Changing a minibinder against an ArnR1-like winged helix domain

The target is an ArnR1-like winged helix-turn-helix domain-containing protein from the TACK group: MVDAMERRTRYDIYSDILETILRKGVSGITRISYGANLPVDRAKRAVAFLAERCLVKEEEYGGTRGYRLTARGGEFLQALKTVKKYLDSGLEE

The starting design is an 89-residue minibinder: QEFREIRRLFIYAFRAFQEGDIEKFERYMRRIRRLIEEVGDDGSEDYKREIKIFEALLRLYQILHDGEDDDDDDDDDERRRRRRRRRQQ

Structure prediction before any mutation:
């Protein structure tokens, strides 16, 4: 039996992206793609959504485009971790 | 007993949040709020935890829907009433 159906939810993906930026600082799409284990096209779309919700902010520094974590992005990441930790600690089948 | 039901409702609310089912999410959150109020603030760690989780989940929702539900930004209750009248006429 091949069980490859345990996929990340979109919120797991957002968390991985936000955490990559938190740990590495301002990050371009390539770094985000690698850090969140996403194809570049998927990383671009996810980052665009996060930027639209003001969880990350595009910055250009020396001609290089990147994204930084906003205060709202940090709050979102922490709130998501808090909820998941609570629910996982009490979730048994 | 109430904490066990509250925890079950949190699971349902989080699932609705992940699915984007805003109406279901809001129904569960209202029910959770009612149960927490019935328990009452007794200063216990259990109560503090339930409040913390409730606020975290609400913040997740607010962050994702900021700008769509921006009632505090402008005092626009008057604009909303004018829009309703225009649609009814």
């Amino acid at each position: 039996m091949v069980d490859a159906m345990e996929r990340r939810t979109r919120y797991d993906i957002y968390s991985d992206i936000l955490e990559t930026i938190l740990r590495k600082g301002v990050s371009g799409i390539t770094r985000i793609s690698y850090g969140a284990n996403l194809p570049v096209d998927r990383a671009k779309r996810a980052v665009a959504f996060l930027a639209e919700r003001c969880l990350v902010k595009e910055e250009e520094y020396g001609g290089t485009r990147g994204y930084r974590l906003t205060a709202r992005g940090g709050e979102f990441l922490q709130a998501l971790k808090t909820v998941k930790k609570y629910l996982d600690s009490g979730l048994e089948e | 007993q109430e904490f066990r039901e509250i925890r079950r409702l949190f699971i349902y609310a989080f699932r609705a949040f992940q699915e984007g089912d805003i109406e279901k999410f809001e129904r569960y959150m209202r029910r959770i709020r009612r149960l927490i109020e019935e328990v009452g603030d007794d200063g216990s760690e259990d109560y503090k935890r339930e409040i913390k989780i409730f606020e975290a989940l609400l913040r997740l929702y607010q962050i994702l829907h900021d700008g769509e539900d921006d009632d505090d930004d402008d005092d626009d209750d008057e604009r909303r009433r004018r829009r309703r009248r225009r649609r009814q006429q």

The binder lays its first and third helices across a largely helical site. On the target, a greasy stretch runs from Y11 and F49 through F76, A79, L80 and V83 to Y86 and L87, with R10, R53 and R72 around one end. The structures and binding effects here all come from computation rather than measurement. Each design is compared with the incumbent, the best so far. Changes always name binder residues.

The first design is R7K/L60I. In helix 1, R7 lies against the target's Y86 and G90 and hydrogen bonds to S89 and the Y86 backbone. In helix 3, L60 rests on the target's F76, A79 and L80. Per the model, binding moves upward, and this becomes the incumbent. I60 keeps the same partners, while K7 adds a hydrogen bond to the target's G90 backbone and contact with L91. Lysine may suit this helix end, where backbone carbonyls are typically exposed, though the two changes are not tested apart.

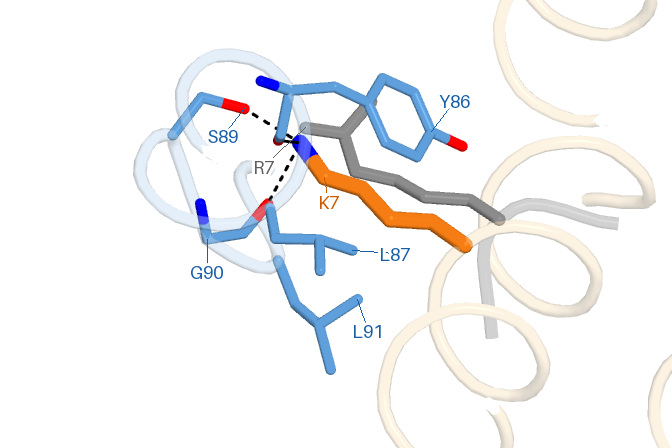
R7K near the target's Y86, S89, G90 and L91, with the old side chain gray, the new one orange and target residues blue. These views use one predicted model apiece and draw its polar contacts as dashes; the text goes by what most predictions agree on, which may be fewer bonds.

D66R reverses a charge in the loop after helix 3, where the aspartate grazes the target's R53 and R72. For this variant, predicted affinity holds steady, and the incumbent stays. R66 sits near the like charge of the target's R72, perhaps tolerated because a loop side chain can turn toward water.

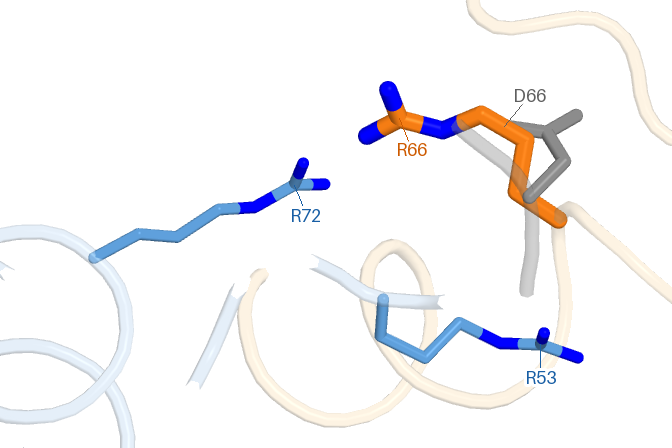
D66R beside the target's R53 and R72.

Further along the loop, D69T replaces a residue with no lasting target contact. Incorporating it is not expected to alter affinity, so it is left behind. The threonine finds no partner either. The binder's R4 loses a salt bridge to the target's E93, apparently at little cost.

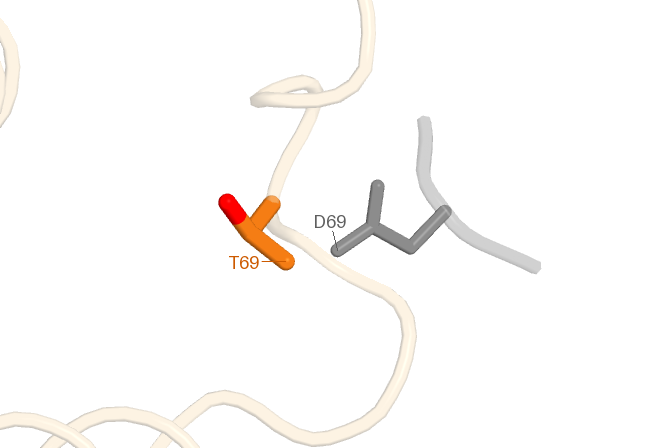
D69T, with the old binder laid onto the new pose and no target residue close enough to draw.

Next is K7N/I53L/H65W. K7 engages the target's helix end around G90, I53 in helix 3 leans on the target's T82 and Y86, and H65 has no steady partner. Predicted binding under these changes is impaired, and they are dropped. N7 loses its hold on the target, L53 shifts from the target's T82 toward V83 and L87, and W65 only brushes Y11. Asparagine may be too short to do the lysine's job.

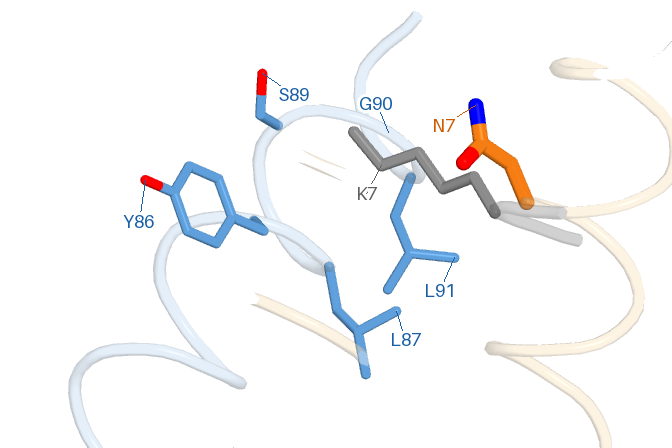
K7N with the target's Y86, L87, S89, G90 and L91.

R4K/I11V/Q18W works along helix 1, where R4 pairs with the target's E93, I11 touches its L91, and Q18 lies on its T9 and Y11. Modelled binding moves downward, so the incumbent stands. V11 and W18 keep their partners, but K4 lets go, and the binder's K7 loses its bond to the target's S89. The E93 salt bridge seemed dispensable with D69T, so a smaller side chain at 11 or a bulkier one at 18 may matter more.

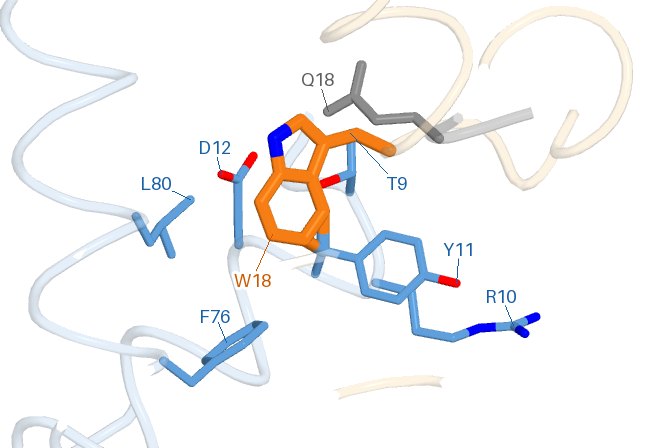
Q18W among target residues including T9, R10 and Y11.

H65N changes a helix 3 histidine that makes no steady contact with the target. The computed affinity stays level, and the change is not kept. N65 is just as unengaged, and the binder's R4 again releases the target's E93 with no evident penalty.

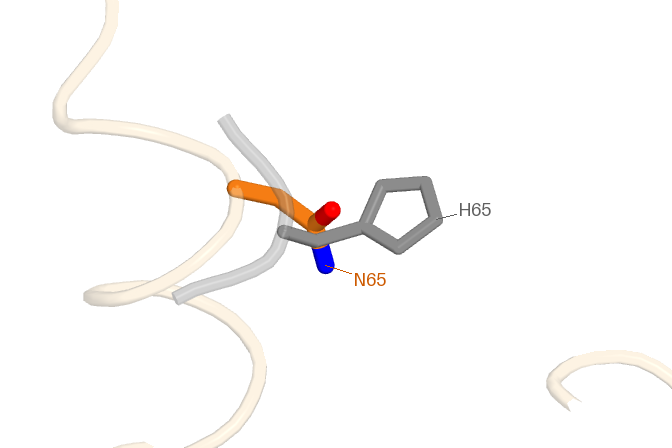
H65N, with no target residue near enough to show.

A56V/I63D/L64Y alters helix 3. A56 touches the target's A79, I63 its L55 and F76, and L64 sits among its Y11, F49 and F76, with a backbone hydrogen bond to R53. Incorporating these changes is predicted to reduce affinity sharply, and none is kept. There are new contacts: V56 reaches the target's V83, D63 forms a salt bridge with R72, and Y64 hydrogen bonds to R10. But D63 gives up the target's L55 and Y64 gives up F76. The polar bonds probably cannot repay the lost hydrophobic packing.

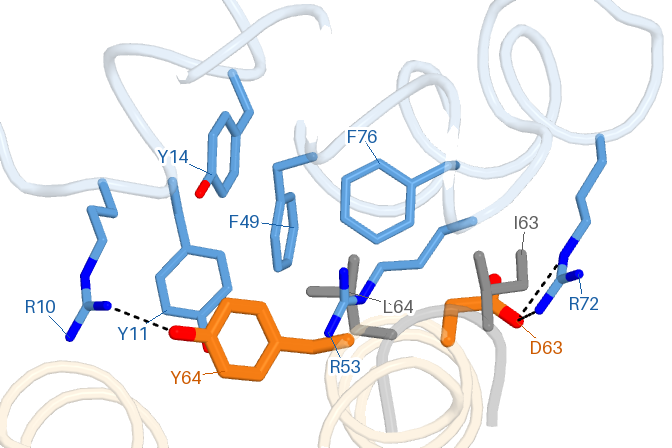
L64Y and I63D with target residues including R10, F49, R72 and F76.

F17L swaps an aromatic side chain for an aliphatic one in helix 1, where F17 lies against the target's Y11. Binding to the target is improved in the model, and this design takes over as incumbent. L17 still touches Y11, and the binder's I60 now reaches that ring too. The smaller leucine may let both helices settle around the tyrosine. As a lone change, it can take the credit.

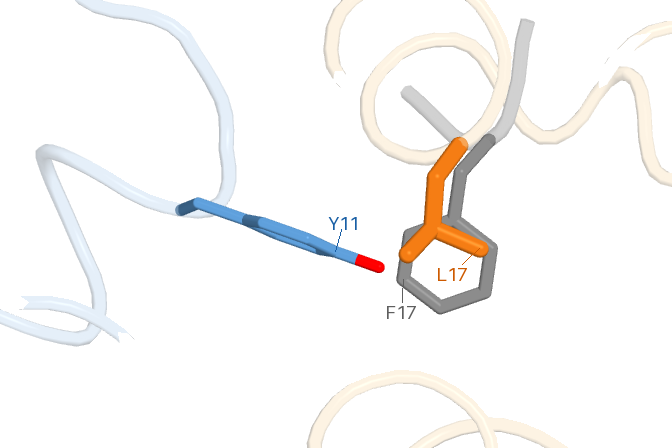
F17L against the target's Y11.

L57I/I60L/L64M rearranges the greasy face of helix 3 and restores the original leucine at 60. L57 touches the target's V83, I60 spans its Y11, F76, A79, L80 and V83, and L64 meets its Y11, F49 and F76. Per the model, binding rises, and all three changes enter the incumbent. I57 stays on the target's V83, L60 keeps everything but V83, and M64 adds Y14 to its aromatic neighbours. A flexible methionine plausibly fits deeper among these rings, although its share of the gain is unknown.

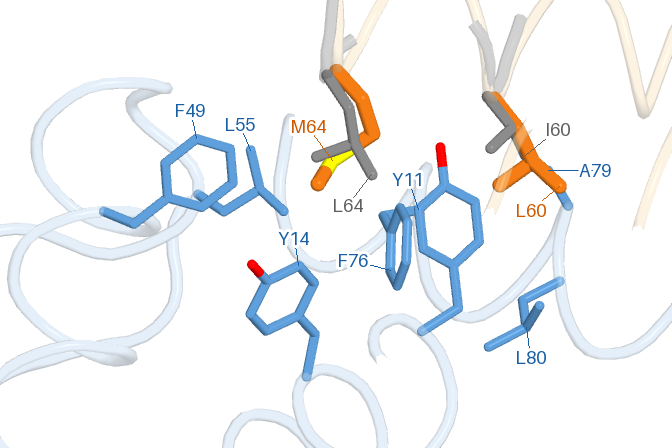
L64M and I60L with target residues including Y11, Y14, F49 and F76.

In I22A/L60M/D69G, only L60 starts with target partners, namely Y11, F76, A79 and L80. I22 is in helix 2 and D69 in the loop. For this variant, predicted affinity declines, and the incumbent remains. M60 extends to the target's V83, but the binder's A56 slides from the target's T82 to A79, and its Q62 loses a backbone hydrogen bond to R72. The methionine may nudge helix 3 out of place, or the alanine may weaken the binder's own packing.

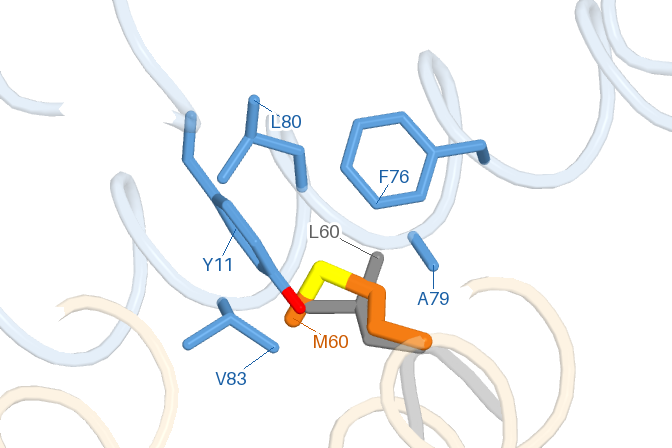
L60M with the target's Y11, F76, A79, L80 and V83.

E68Q removes the charge from a loop glutamate that just brushes the target's R53. Incorporating it should leave affinity unaltered, by the model's estimate, and it is set aside. Q68 has no steady contact, which suggests the glancing approach was worth little.

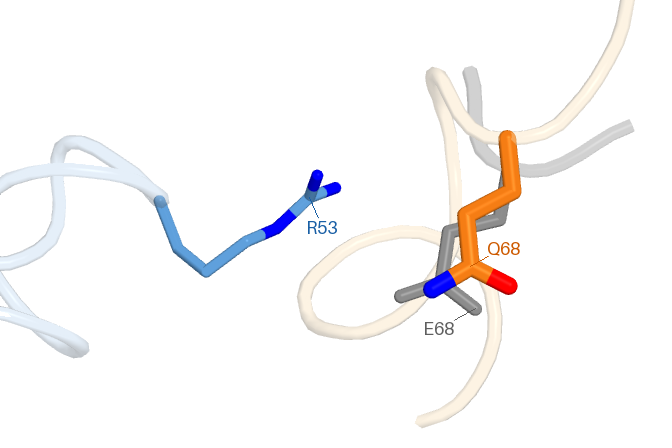
E68Q near the target's R53.

L17M/I53T/L60M changes L17 on the target's Y11, I53 on its T82 and Y86, and L60 in the middle of the greasy stretch. Computed binding is impaired, and the changes are discarded. M17 stays on Y11, while the smaller, more polar T53 loses the target's T82. M60 again reaches the target's V83, and again the binder's Q62 loses its bond to R72. The repeat casts suspicion on methionine at 60 without isolating it.

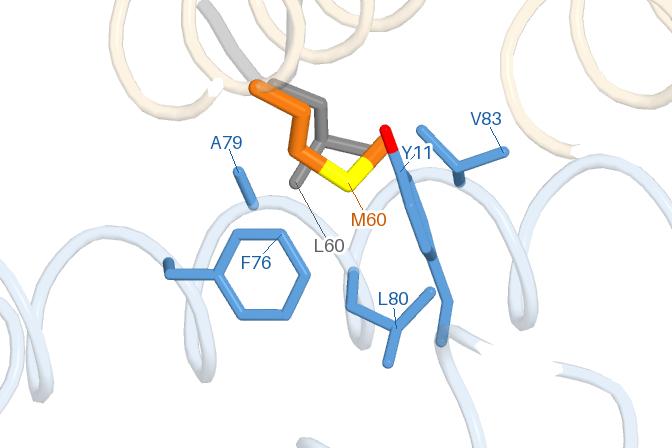
L60M in this design, alongside the target's Y11, F76, A79, L80 and V83.

L17I/I22A/M64I involves L17 on the target's Y11, I22 away from the interface, and M64 among the target's Y11, Y14, F49 and F76. Modelled binding falls below the incumbent's, so these go no further. Both new isoleucines keep the old partners, and their contacts do not explain the drop. Elsewhere, the binder's A56 leaves the target's T82 and its I63 loses a backbone bond to R72. Branching close to the backbone may fit less well, but I22A is also a suspect, having now appeared in two setbacks.

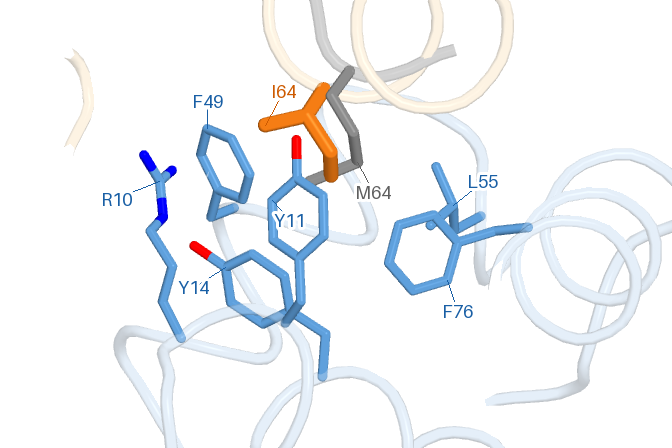
M64I with target residues including Y11, Y14, F49 and F76.

I53V/M64R changes the isoleucine on the target's T82 and Y86 and the methionine in its aromatic pocket. For this variant, predicted affinity declines steeply, and the incumbent is retained. V53 holds only the target's Y86. R64 keeps only Y11, and the backbone hydrogen bonds to the target's R53 and R72 disappear. A positive charge is probably a poor match for a greasy pocket rimmed with arginines.

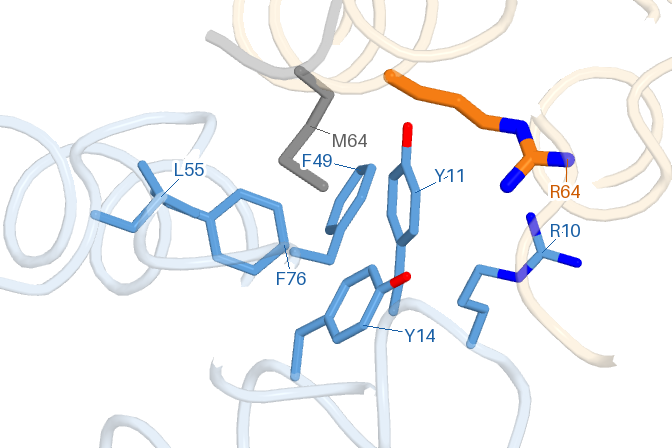
M64R with target residues including R10, Y11, Y14, F49 and F76.

L17M/E50I/M64Y revisits L17 on the target's Y11 and M64 in the pocket, and adds E50 of helix 3, which touches and hydrogen bonds to the target's Y86. Incorporating them is expected to reduce affinity greatly, and they are not adopted. M17 keeps Y11, and I50 hardly reaches Y86. As before, Y64 bonds to the target's R10 but loses F76. Both tyrosine designs fare badly, suggesting that the rigid ring cannot sit where leucine or methionine does.

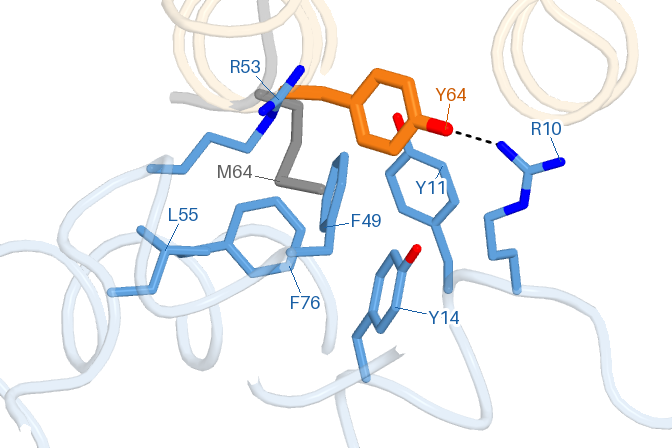
M64Y with target residues including R10, Y14, F49, R53 and F76.

E50A/E55L replaces two helix 3 glutamates: E50, bonded to the target's Y86, and E55, which has no steady partner. Binding under these changes is predicted to be preserved, and the incumbent is unchanged. Neither new residue engages the target. The hydrogen bond to Y86 thus looks expendable, which points away from its loss as the main trouble in the previous design.

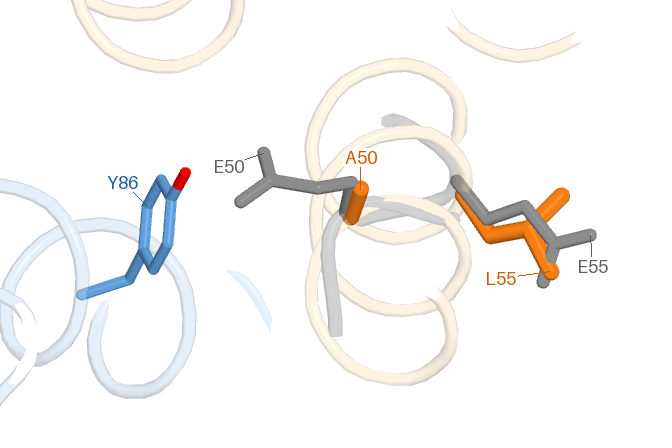
E50A and E55L with the target's Y86.

F14E/R49K changes F14 in helix 1, which covers the target's L80, V83, K84 and L87, and R49 in helix 3, which rests on its Y86. Per the model, binding moves downward, and the pair is dropped. K49 still touches Y86, but E14 retains only the target's L87 and forms no salt bridge with K84. Trading a broad hydrophobic ring for a charge is the likelier cause.

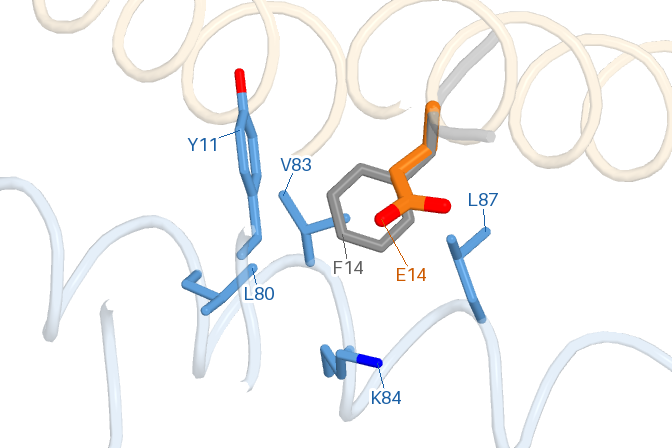
F14E with the target's Y11, L80, V83, K84 and L87.

E68L puts a greasy side chain on the loop, where the glutamate skims the target's R53. For this variant, the computed affinity holds steady, and it is not carried forward. L68 merely grazes the target's E52, R53, C54 and R72, probably burying too little surface to matter.

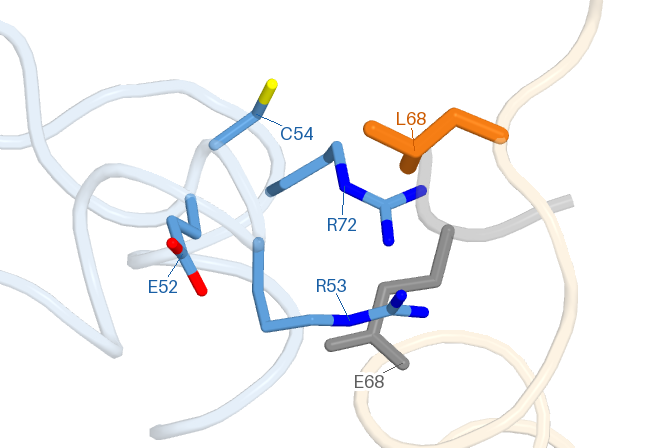
E68L near the target's E52, R53, C54 and R72, with the old binder laid onto the new pose.

L17Q/G20Y/R59N changes L17 on the target's Y11, the loop glycine that brushes its R10, and R59 in helix 3, which pairs with its E75 while lying near R72. Incorporating them is predicted to reduce affinity by a wide margin, so the incumbent stays. Q17 hydrogen bonds to the target's Y11 and Y20 to its R10. However, N59 loses the salt bridge, and the binder's L60 comes off the target's Y11. Disturbed packing there may be responsible, as may the lost charge pair or the removal of a flexible glycine.

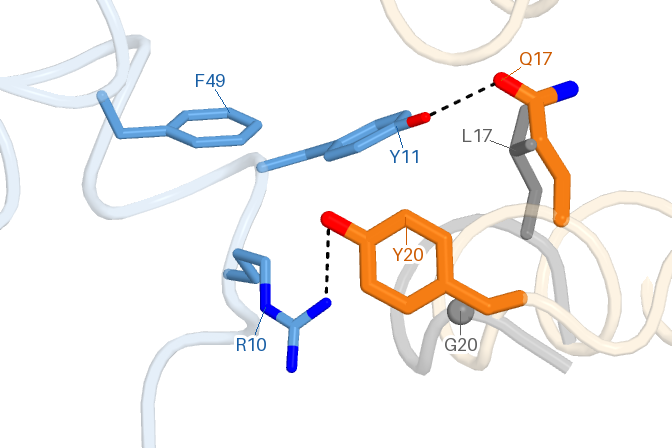
L17Q and G20Y with the target's R10, Y11 and F49.

The best design overall is the one reached with L57I/I60L/L64M. It differs from the start by R7K/F17L/L57I/L64M and is predicted to bind far better, with a confidently modelled interface: QEFREIKRLFIYAFRALQEGDIEKFERYMRRIRRLIEEVGDDGSEDYKREIKIFEAILRLYQIMHDGEDDDDDDDDDERRRRRRRRRQQ

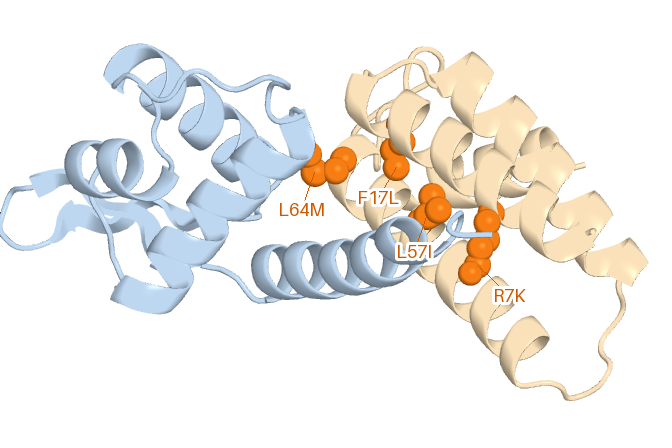
The final complex, with the target pale blue, the binder pale orange and side chains that differ from the start as orange spheres.

For this target, the predictions favor continuous hydrophobic packing from two helices. On helix 1, that means phenylalanine at 14 over the target's L80, V83 and L87, and leucine at 17 against its Y11. On helix 3, it means aliphatic side chains at 53, 57, 60 and 63, with a flexible methionine at 64 among the target's Y11, Y14, F49 and F76. A long, basic side chain at binder position 7 appears to suit the target's helix end near Y86 and G90. Only leucine at 17 was isolated as a gain, so the other preferences rest on combined changes.

The predictions argue against charged or polar replacements at binder positions 14, 17, 63 and 64, even when they bring a new hydrogen bond or salt bridge. They also counsel caution with methionine at 60 and smaller side chains at 53. The changes tried at 65, 66, 68 and 69 alone, and at 50 and 55 together, matter little. What the model favors most is a close, greasy fit around the target's Y11 and F76.